# Fitting a minibinder to the ribonuclease P protein

How does a small protein grip a surface where exposed hydrophobic side chains lie among arginines and lysines? It has to cover the oily groups while leaving the charged ones either in water or paired with a partner. That is the problem for this 84-residue minibinder, whose target is the ribonuclease P protein component of Desulfovibrio desulfuricans.

Target sequence: MRRYLLPRQLRIRRRVEFTACYERGRRYHTEHFLVFVLPRACPGLRARTGMAVSRKVGKAVVRNRVKRLLREFYRLHREELPVEADIVTVAKKHAGEAALDYARVAAELLPLLRRMARHLPGSSALDGLP

Starting binder: SKAIKLVKSFLKYLKKIEKSGKEVTAKEVFDEYKKLAKEYGVDVDMDYPEAHLDIIGEKGILSRRMLRRFGKDFAEDTLKKYNQ

Here is the predicted structure of the unmutated complex.
């Protein structure tokens, strides 16, 4: 366990970085999410995350709830994220009607973090875990 | 099968766009995919096309790389659904 406080979750800020992740990133599916993961060329940087929750997911209250659940998941599991990668998470259309809570989001995405680690070069933070 | 016919027709459409050199928006490609799926009577997975719109925006111009990726992933998702 790390003995220092980790910085806040890094976010993808530029549209060109979002589109690069979508264009070239490895694609993963869960029941309610589509996830794209792109290795970055800059070693030593922490994973950055971004999300897309479209109007088709629901009204603003519903979209903001889904966004909040995703931010919480990535914040709480930041030490388990593959290093040196951009991760874009897209809510599927039906995610807004699913009455998602944190436990369901975590159940979907946590196994995916382990799969990501196996497919990323030089990223093995989770490889030793069963 | 009608899933294979759908995939072939959509890939032909994308190839025509690529060869023509014309710019195409994300919405135009999304709408053509929906049109063809309806025309062939195939219930398709719309999650990837919807992500397409979410990330790029409806008026976003698709690069050649995006056209190729969308065609490949769309075909895989459609055919995988009917091979399970």
């Amino acid at each position: 366990m790390r003995r220092y406080l980790l910085p806040r979750q890094l976010r993808i800020r530029r549209r060109v970085e979002f589109t690069a992740c979508y264009e070239r990133g490895r694609r993963y599916h869960t029941e309610h999410f589509l996830v794209f993961v792109l290795p970055r060329a800059c070693p030593g940087l922490r994973a950055r995350t971004g999300m897309a929750v479209s109007r088709k997911v629901g009204k603003a209250v519903v979209r903001n709830r889904v966004k909040r659940l995703l931010r919480e998941f990535y914040r709480l599991h930041r030490e388990e994220l593959p290093v040196e990668a951009d991760i874009v998470t897209v809510a599927k259309k039906h995610a807004g009607e699913a009455a998602l809570d944190y436990a369901r989001v975590a159940a979907e995405l946590l196994p995916l973090l382990r799969r990501m680690a196996r497919h990323l070069p030089g990223s093995s933070a989770l490889d030793g875990l069963p | 099968s009608k899933a294979i016919k759908l995939v072939k027709s959509f890939l032909k459409y994308l190839k025509k766009i690529e060869k023509s050199g014309k710019e195409v928006t994300a919405k135009e490609v999304f709408d053509e995919y929906k049109k063809l799926a309806k025309e062939y009577g195939v219930d398709v997975d719309m999650d990837y096309p919807e992500a397409h719109l979410d990330i790029i925006g409806e008026k976003g111009i698709l690069s050649r790389r995006m056209l190729r990726r969308f065609g490949k992933d769309f075909a895989e998702d459609t055919l995988k659904k009917y091979n399970q």

All structures here are modelled, and all binding effects are predicted from them rather than measured. Each candidate changes the incumbent, the best binder so far, and is compared with it.

## Helix 3 and the hydrophobic patch

Q: Could D47E, Y48L and I55F in helix 3, with G60E in the following loop, tighten the binder's hold?

A: Yes, the predicted hold is much tighter, and all four changes carry forward. Asp47's salt bridge to target Lys92 gives way to hydrogen bonds from the longer Glu47 to target His94 and the backbone of Lys93 and His94. Leu48 rests on target Leu34, whereas tyrosine lies against Tyr22, Arg27 and Phe36. Phe55 gives up isoleucine's contacts with target Arg15 and Thr19, keeps Phe18, Tyr22 and Val90, and adds Ala52 and Val88, plausibly filling the patch better. Glu60 only grazes target Arg15. This candidate alone cannot apportion the credit.

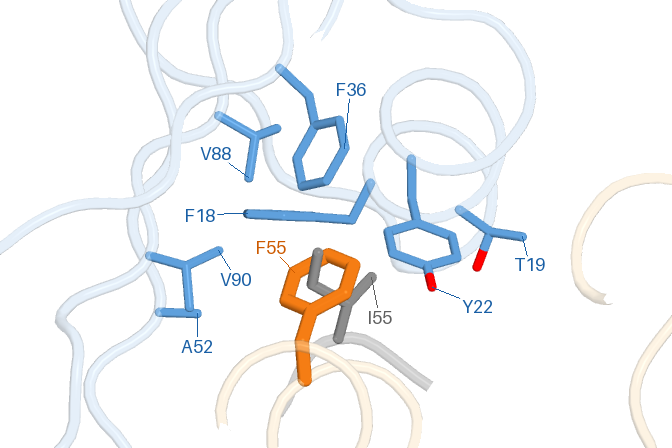
I55F amid target Phe18, Tyr22, Val88 and Val90, with the old side chain gray, the new one orange and target residues blue. Each close-up shows one of several predicted models, with close polar atoms joined by dashes; the text follows the consensus of the predictions, so the two can differ.

## Helix 4 and other parts of the binder

Q: Would L48S in helix 3, E58R in the loop, and R69Q and F70M in helix 4 disrupt binding?

A: Yes, predicted binding is badly disrupted. No reliable pose emerges, so the new contacts are unknown. In the incumbent, Leu48 covers target Leu34, Glu58 brushes target Lys56, Phe70 meets target Tyr22, and Arg69 hydrogen-bonds to the target backbone at Tyr22 and Gly25. Disturbing any of these could matter.

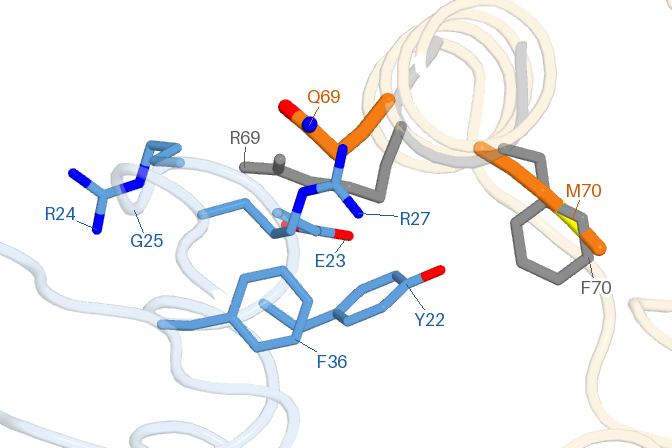
R69Q and F70M, laid onto the incumbent's pose, near target Tyr22, Gly25 and Phe36.

Q: What would you expect M66L, in helix 4, to do to binding strength?

A: It is predicted to weaken binding greatly. Leucine touches target Tyr22 and Glu23 as methionine does, but binder Ser63 loses its hydrogen bond to Glu23, and binder Arg69 sits near the like charge of target Arg27. The branched side chain may fit less easily than flexible methionine.

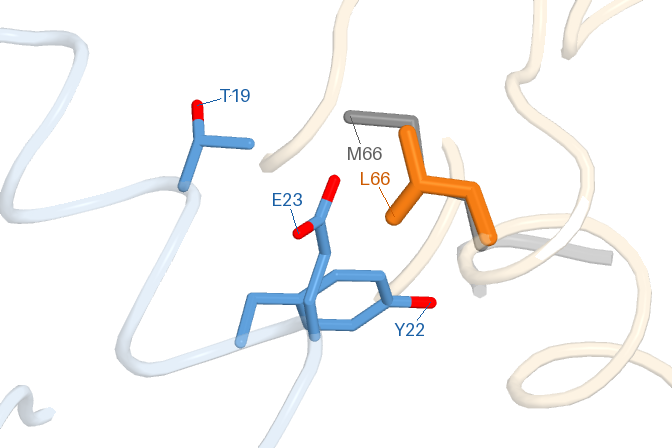
M66L beside target Thr19, Tyr22 and Glu23.

Q: After D73N in helix 4, does binding go down?

A: Yes, computed binding falls sharply. Asp73 forms a salt bridge with target Arg27. Neutral asparagine hydrogen-bonds to target Arg27 and Tyr22, but these bonds apparently cannot replace the charge pair.

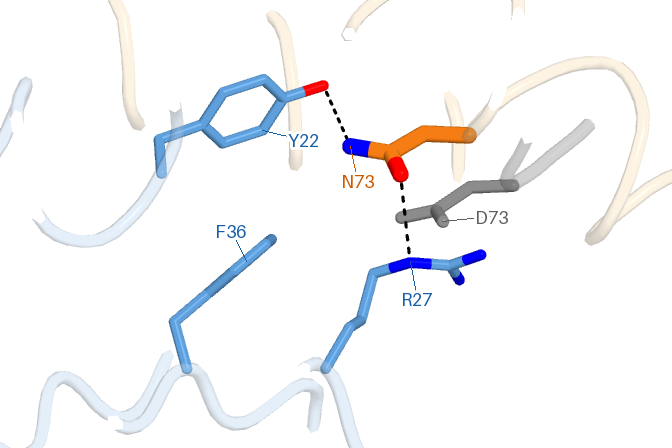
D73N beside target Tyr22, Arg27 and Phe36.

Q: Which word suits binding after K5E in helix 1: stronger or weaker?

A: Neither; the prediction is about equal, and the incumbent stays. Neither lysine nor glutamate makes steady contact with the target here, which probably explains why reversing the charge matters so little.

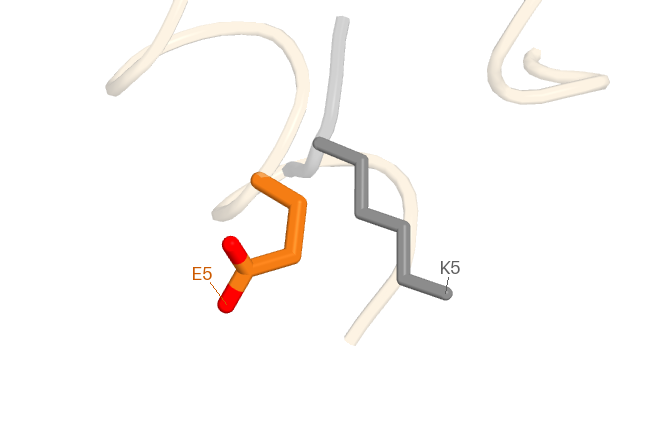
K5E, with no target residue close enough to draw.

Q: Does R65K, in helix 4, improve complementarity with the target?

A: No, predicted binding is essentially unchanged, so Arg65 stays. Lysine loses arginine's packing against target Arg24 but still touches Glu23 and remains near Arg24's positive charge, leaving the local electrostatics similar.

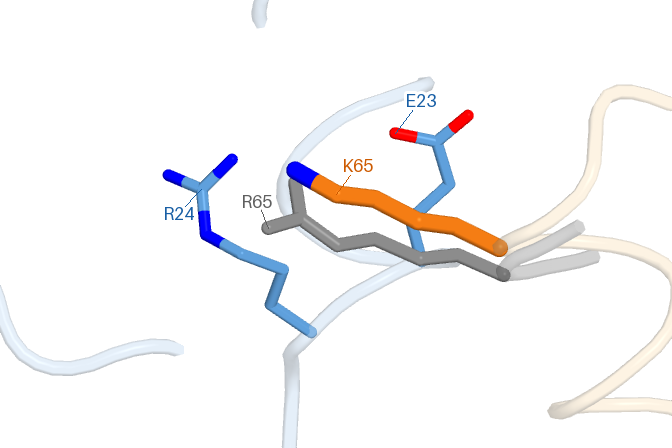
R65K beside target Glu23 and Arg24.

## Helix 3, the loop and their neighbours

Q: Could F55M and I56Q in helix 3, with D73E and K80L in helix 4, give a tighter hold?

A: No, the modelled hold is far looser, and the candidate cannot be placed with confidence. It replaces Phe55 and Ile56, which both lie against target Tyr22, and lengthens the acid paired with target Arg27. Binder Lys80 has no steady contact to lose. Poorer hydrophobic packing is plausible, but no change is isolated.

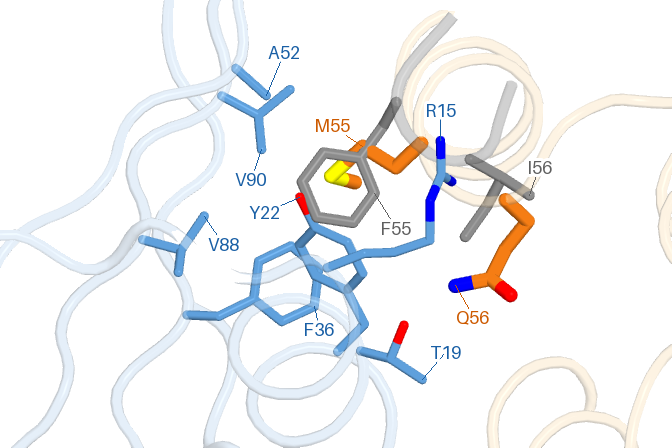
F55M and I56Q near target Arg15, Tyr22, Val88 and Val90.

Q: Would E60Y, in the loop, disrupt binding?

A: Yes, severe disruption is predicted. Glu60 brushes target Arg15, whereas tyrosine hydrogen-bonds to target Glu23. Removing a negative charge near the arginine may be the cost. Binder Glu47 also loses its bonds to the target backbone, but R65K does the same without a clear penalty.

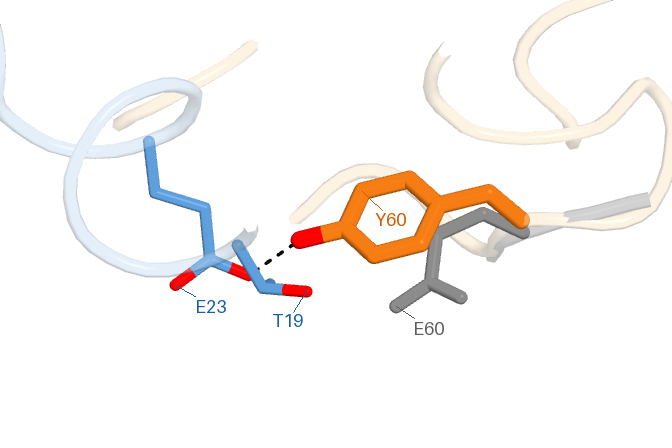
E60Y near target Thr19 and Glu23, with the old binder laid onto the new pose.

Q: What would you expect from E47H in helix 3 together with R69E, F70G and E76P in helix 4?

A: Much weaker predicted binding, with no dependable pose. The candidate replaces Glu47 and Arg69, which both bond to the target backbone, removes Phe70's ring from target Tyr22, and gives up Glu76's salt bridge to target Arg27. Glycine and proline may also destabilize the helix.

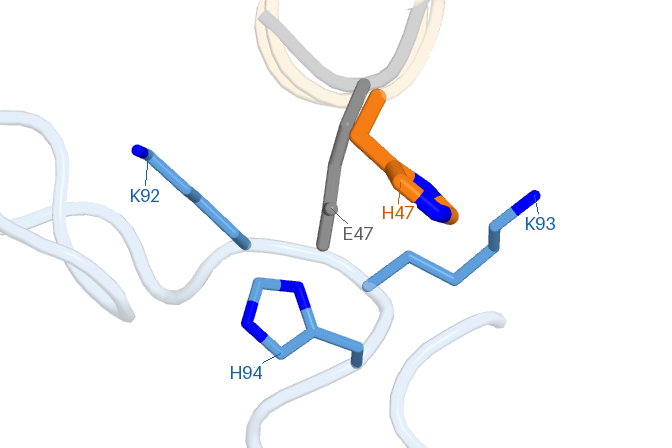
E47H, laid onto the incumbent's pose, beside target Lys92, Lys93 and His94.

Q: With E47D and F55M in helix 3, plus M66V and R69I in helix 4, does binding drop?

A: Yes, it drops steeply in the prediction, and the bound arrangement is uncertain. Aspartate has less reach toward target His94, methionine brings no ring to the hydrophobic patch, valine offers a shorter chain to target Tyr22, and isoleucine cannot make arginine's side-chain hydrogen bonds. Any of these might contribute.

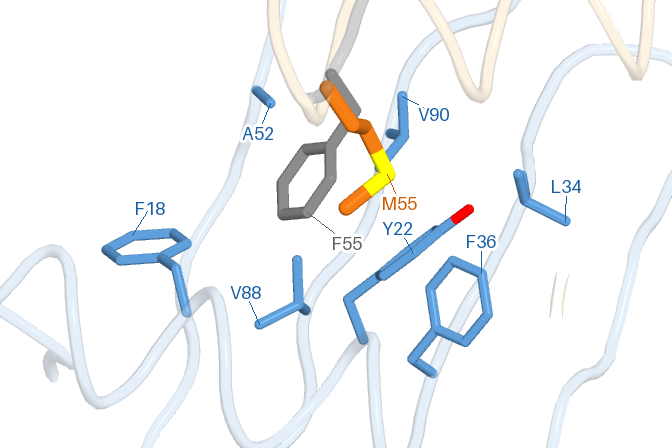
F55M, laid onto the incumbent's pose, among target Phe18, Tyr22, Val88 and Val90.

Q: Is binding stronger or weaker with L48Y, which restores the starting residue in helix 3?

A: Far weaker, by prediction. Tyrosine keeps leucine's contact with target Leu34, adds His29 and Lys92, and hydrogen-bonds to His29, yet binder His52 loses its own contact with Leu34. The larger ring may crowd its neighbour. This reversal suggests that Y48L contributes to the first candidate's gain.

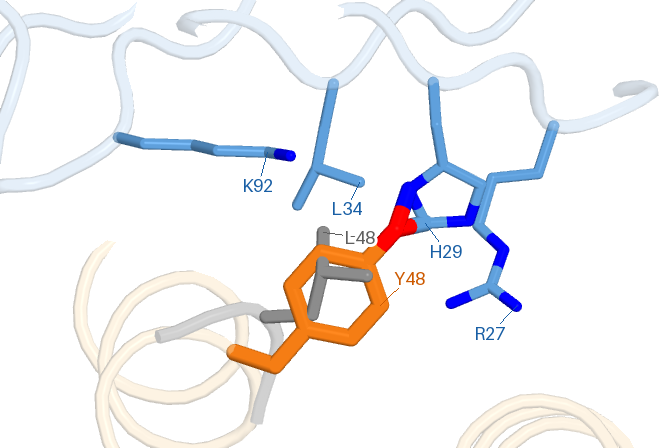
L48Y beside target Arg27, His29, Leu34 and Lys92.

## Along the helices that face target Tyr22

Q: Does Y82N, near the end of helix 4, improve complementarity?

A: Yes, predicted binding improves, and this candidate becomes the incumbent. Neither side chain steadily touches the target, so direct contacts do not explain the gain. Elsewhere, binder Ala51 meets target Leu34, binder His52 bonds to target Arg27, and binder Phe55 trades target Ala52 for Phe36. The interface may have settled differently.

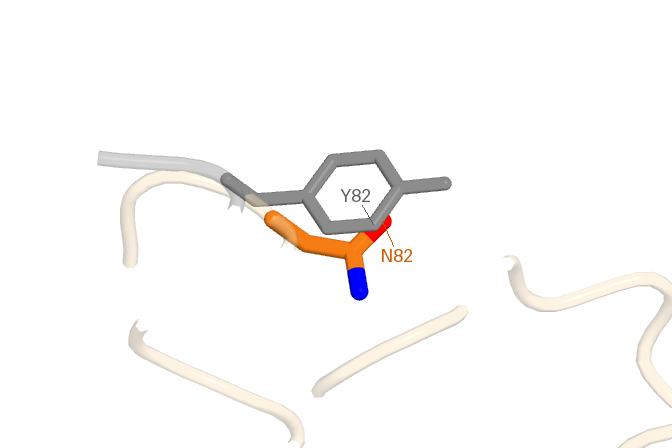
Y82N, with no target residue near enough to show.

Q: Could E47D, F55A and I56Q in helix 3, with M66Q in helix 4, tighten the hold?

A: No, a much looser hold is predicted. Ala55 keeps only target Tyr22, abandoning Phe18, Phe36, Val88 and Val90. Binder Gln56, Gln66 and His52 all lose touch with Tyr22, although Gln66 bonds to target Glu23. Asp47 still bonds to target His94 but misses the backbone. Lost hydrophobic coverage is a likely cause, with the individual shares unknown.

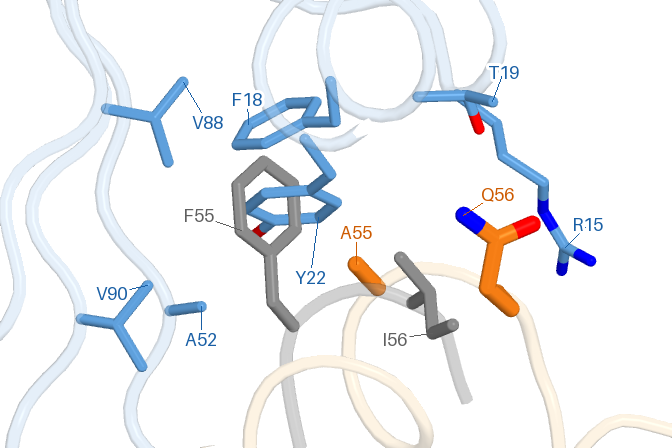
F55A and I56Q near target Arg15, Phe18, Tyr22 and Val90.

Q: Would I56Y, in helix 3, disrupt binding?

A: Yes, modelled binding suffers greatly. Tyrosine retains isoleucine's contacts with target Arg15 and Tyr22 and adds packing and a hydrogen bond at Thr19. However, binder Leu48, Ala51 and Phe55 lose target His29, Leu34 and Phe36, respectively. The extra bulk may shift helix 3.

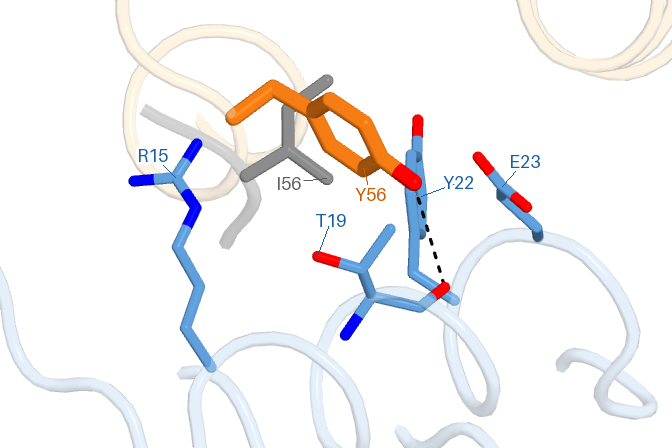
I56Y beside target Arg15, Thr19 and Tyr22.

Q: What would you expect D73N to do now that the binder carries Asn82?

A: It is again predicted to weaken binding greatly. Asparagine touches target Arg27 and bonds to Tyr22, but the salt bridge is gone. The same result in two backgrounds points to the value of the negative charge.

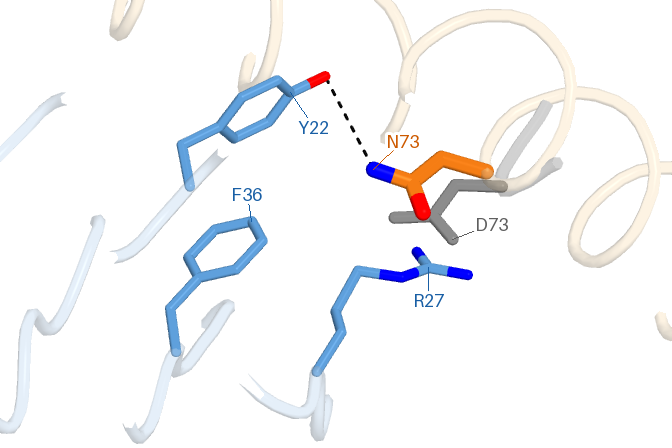
D73N near target Tyr22, Arg27 and Phe36.

Q: Does binding go down when M66L is made alongside Asn82?

A: Yes, computed binding goes far down. Leucine keeps target Tyr22 and Glu23 but lacks methionine's contact with Thr19. Binder Ser63 again loses its bond to target Glu23, suggesting that leucine's shape unsettles this region in both backgrounds.

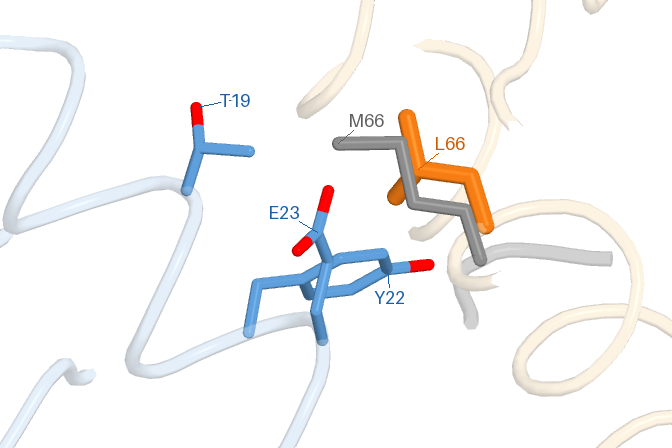
M66L near target Thr19, Tyr22 and Glu23.

## The whole interface

The best design carries D47E, Y48L, I55F, G60E and Y82N. Its interface is modelled with confidence, and its predicted binding is far better than the starting binder's.

Final binder: SKAIKLVKSFLKYLKKIEKSGKEVTAKEVFDEYKKLAKEYGVDVDMELPEAHLDFIGEKEILSRRMLRRFGKDFAEDTLKKNNQ

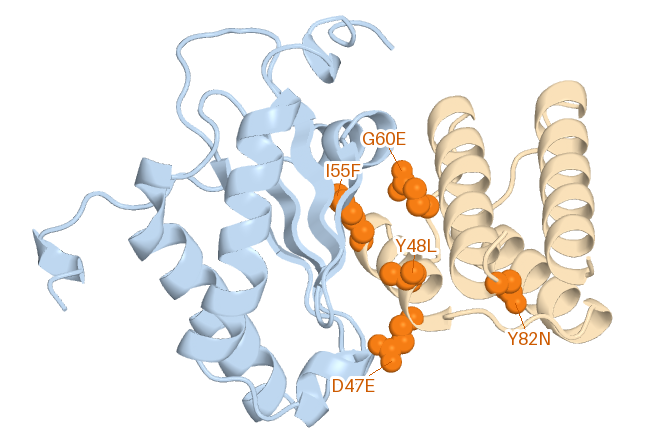
The final complex, with the target pale blue, the binder pale orange and side chains that differ from the start as orange spheres.

The predictions favor a closely fitted hydrophobic centre. Binder Phe55 spans target Phe18, Tyr22, Phe36, Val88 and Val90, while binder His52, Ile56, Met66 and Phe70 gather around Tyr22. Single changes support leucine at 48, isoleucine at 56 and unbranched methionine at 66.

Around that centre, they favor acids facing the target's basic residues, most clearly Asp73 opposite Arg27 and probably Glu60 near Arg15. Long polar side chains, binder Glu47 and Arg69, reach the target backbone, though these two, like Phe55 and Phe70, are changed only in combination.

The predictions discourage tyrosine at binder positions 48, 56 and 60, leucine at 66 and neutral asparagine at 73. An added hydrogen bond appears to be a poor trade when it costs a charge pair or a neighbour's packing.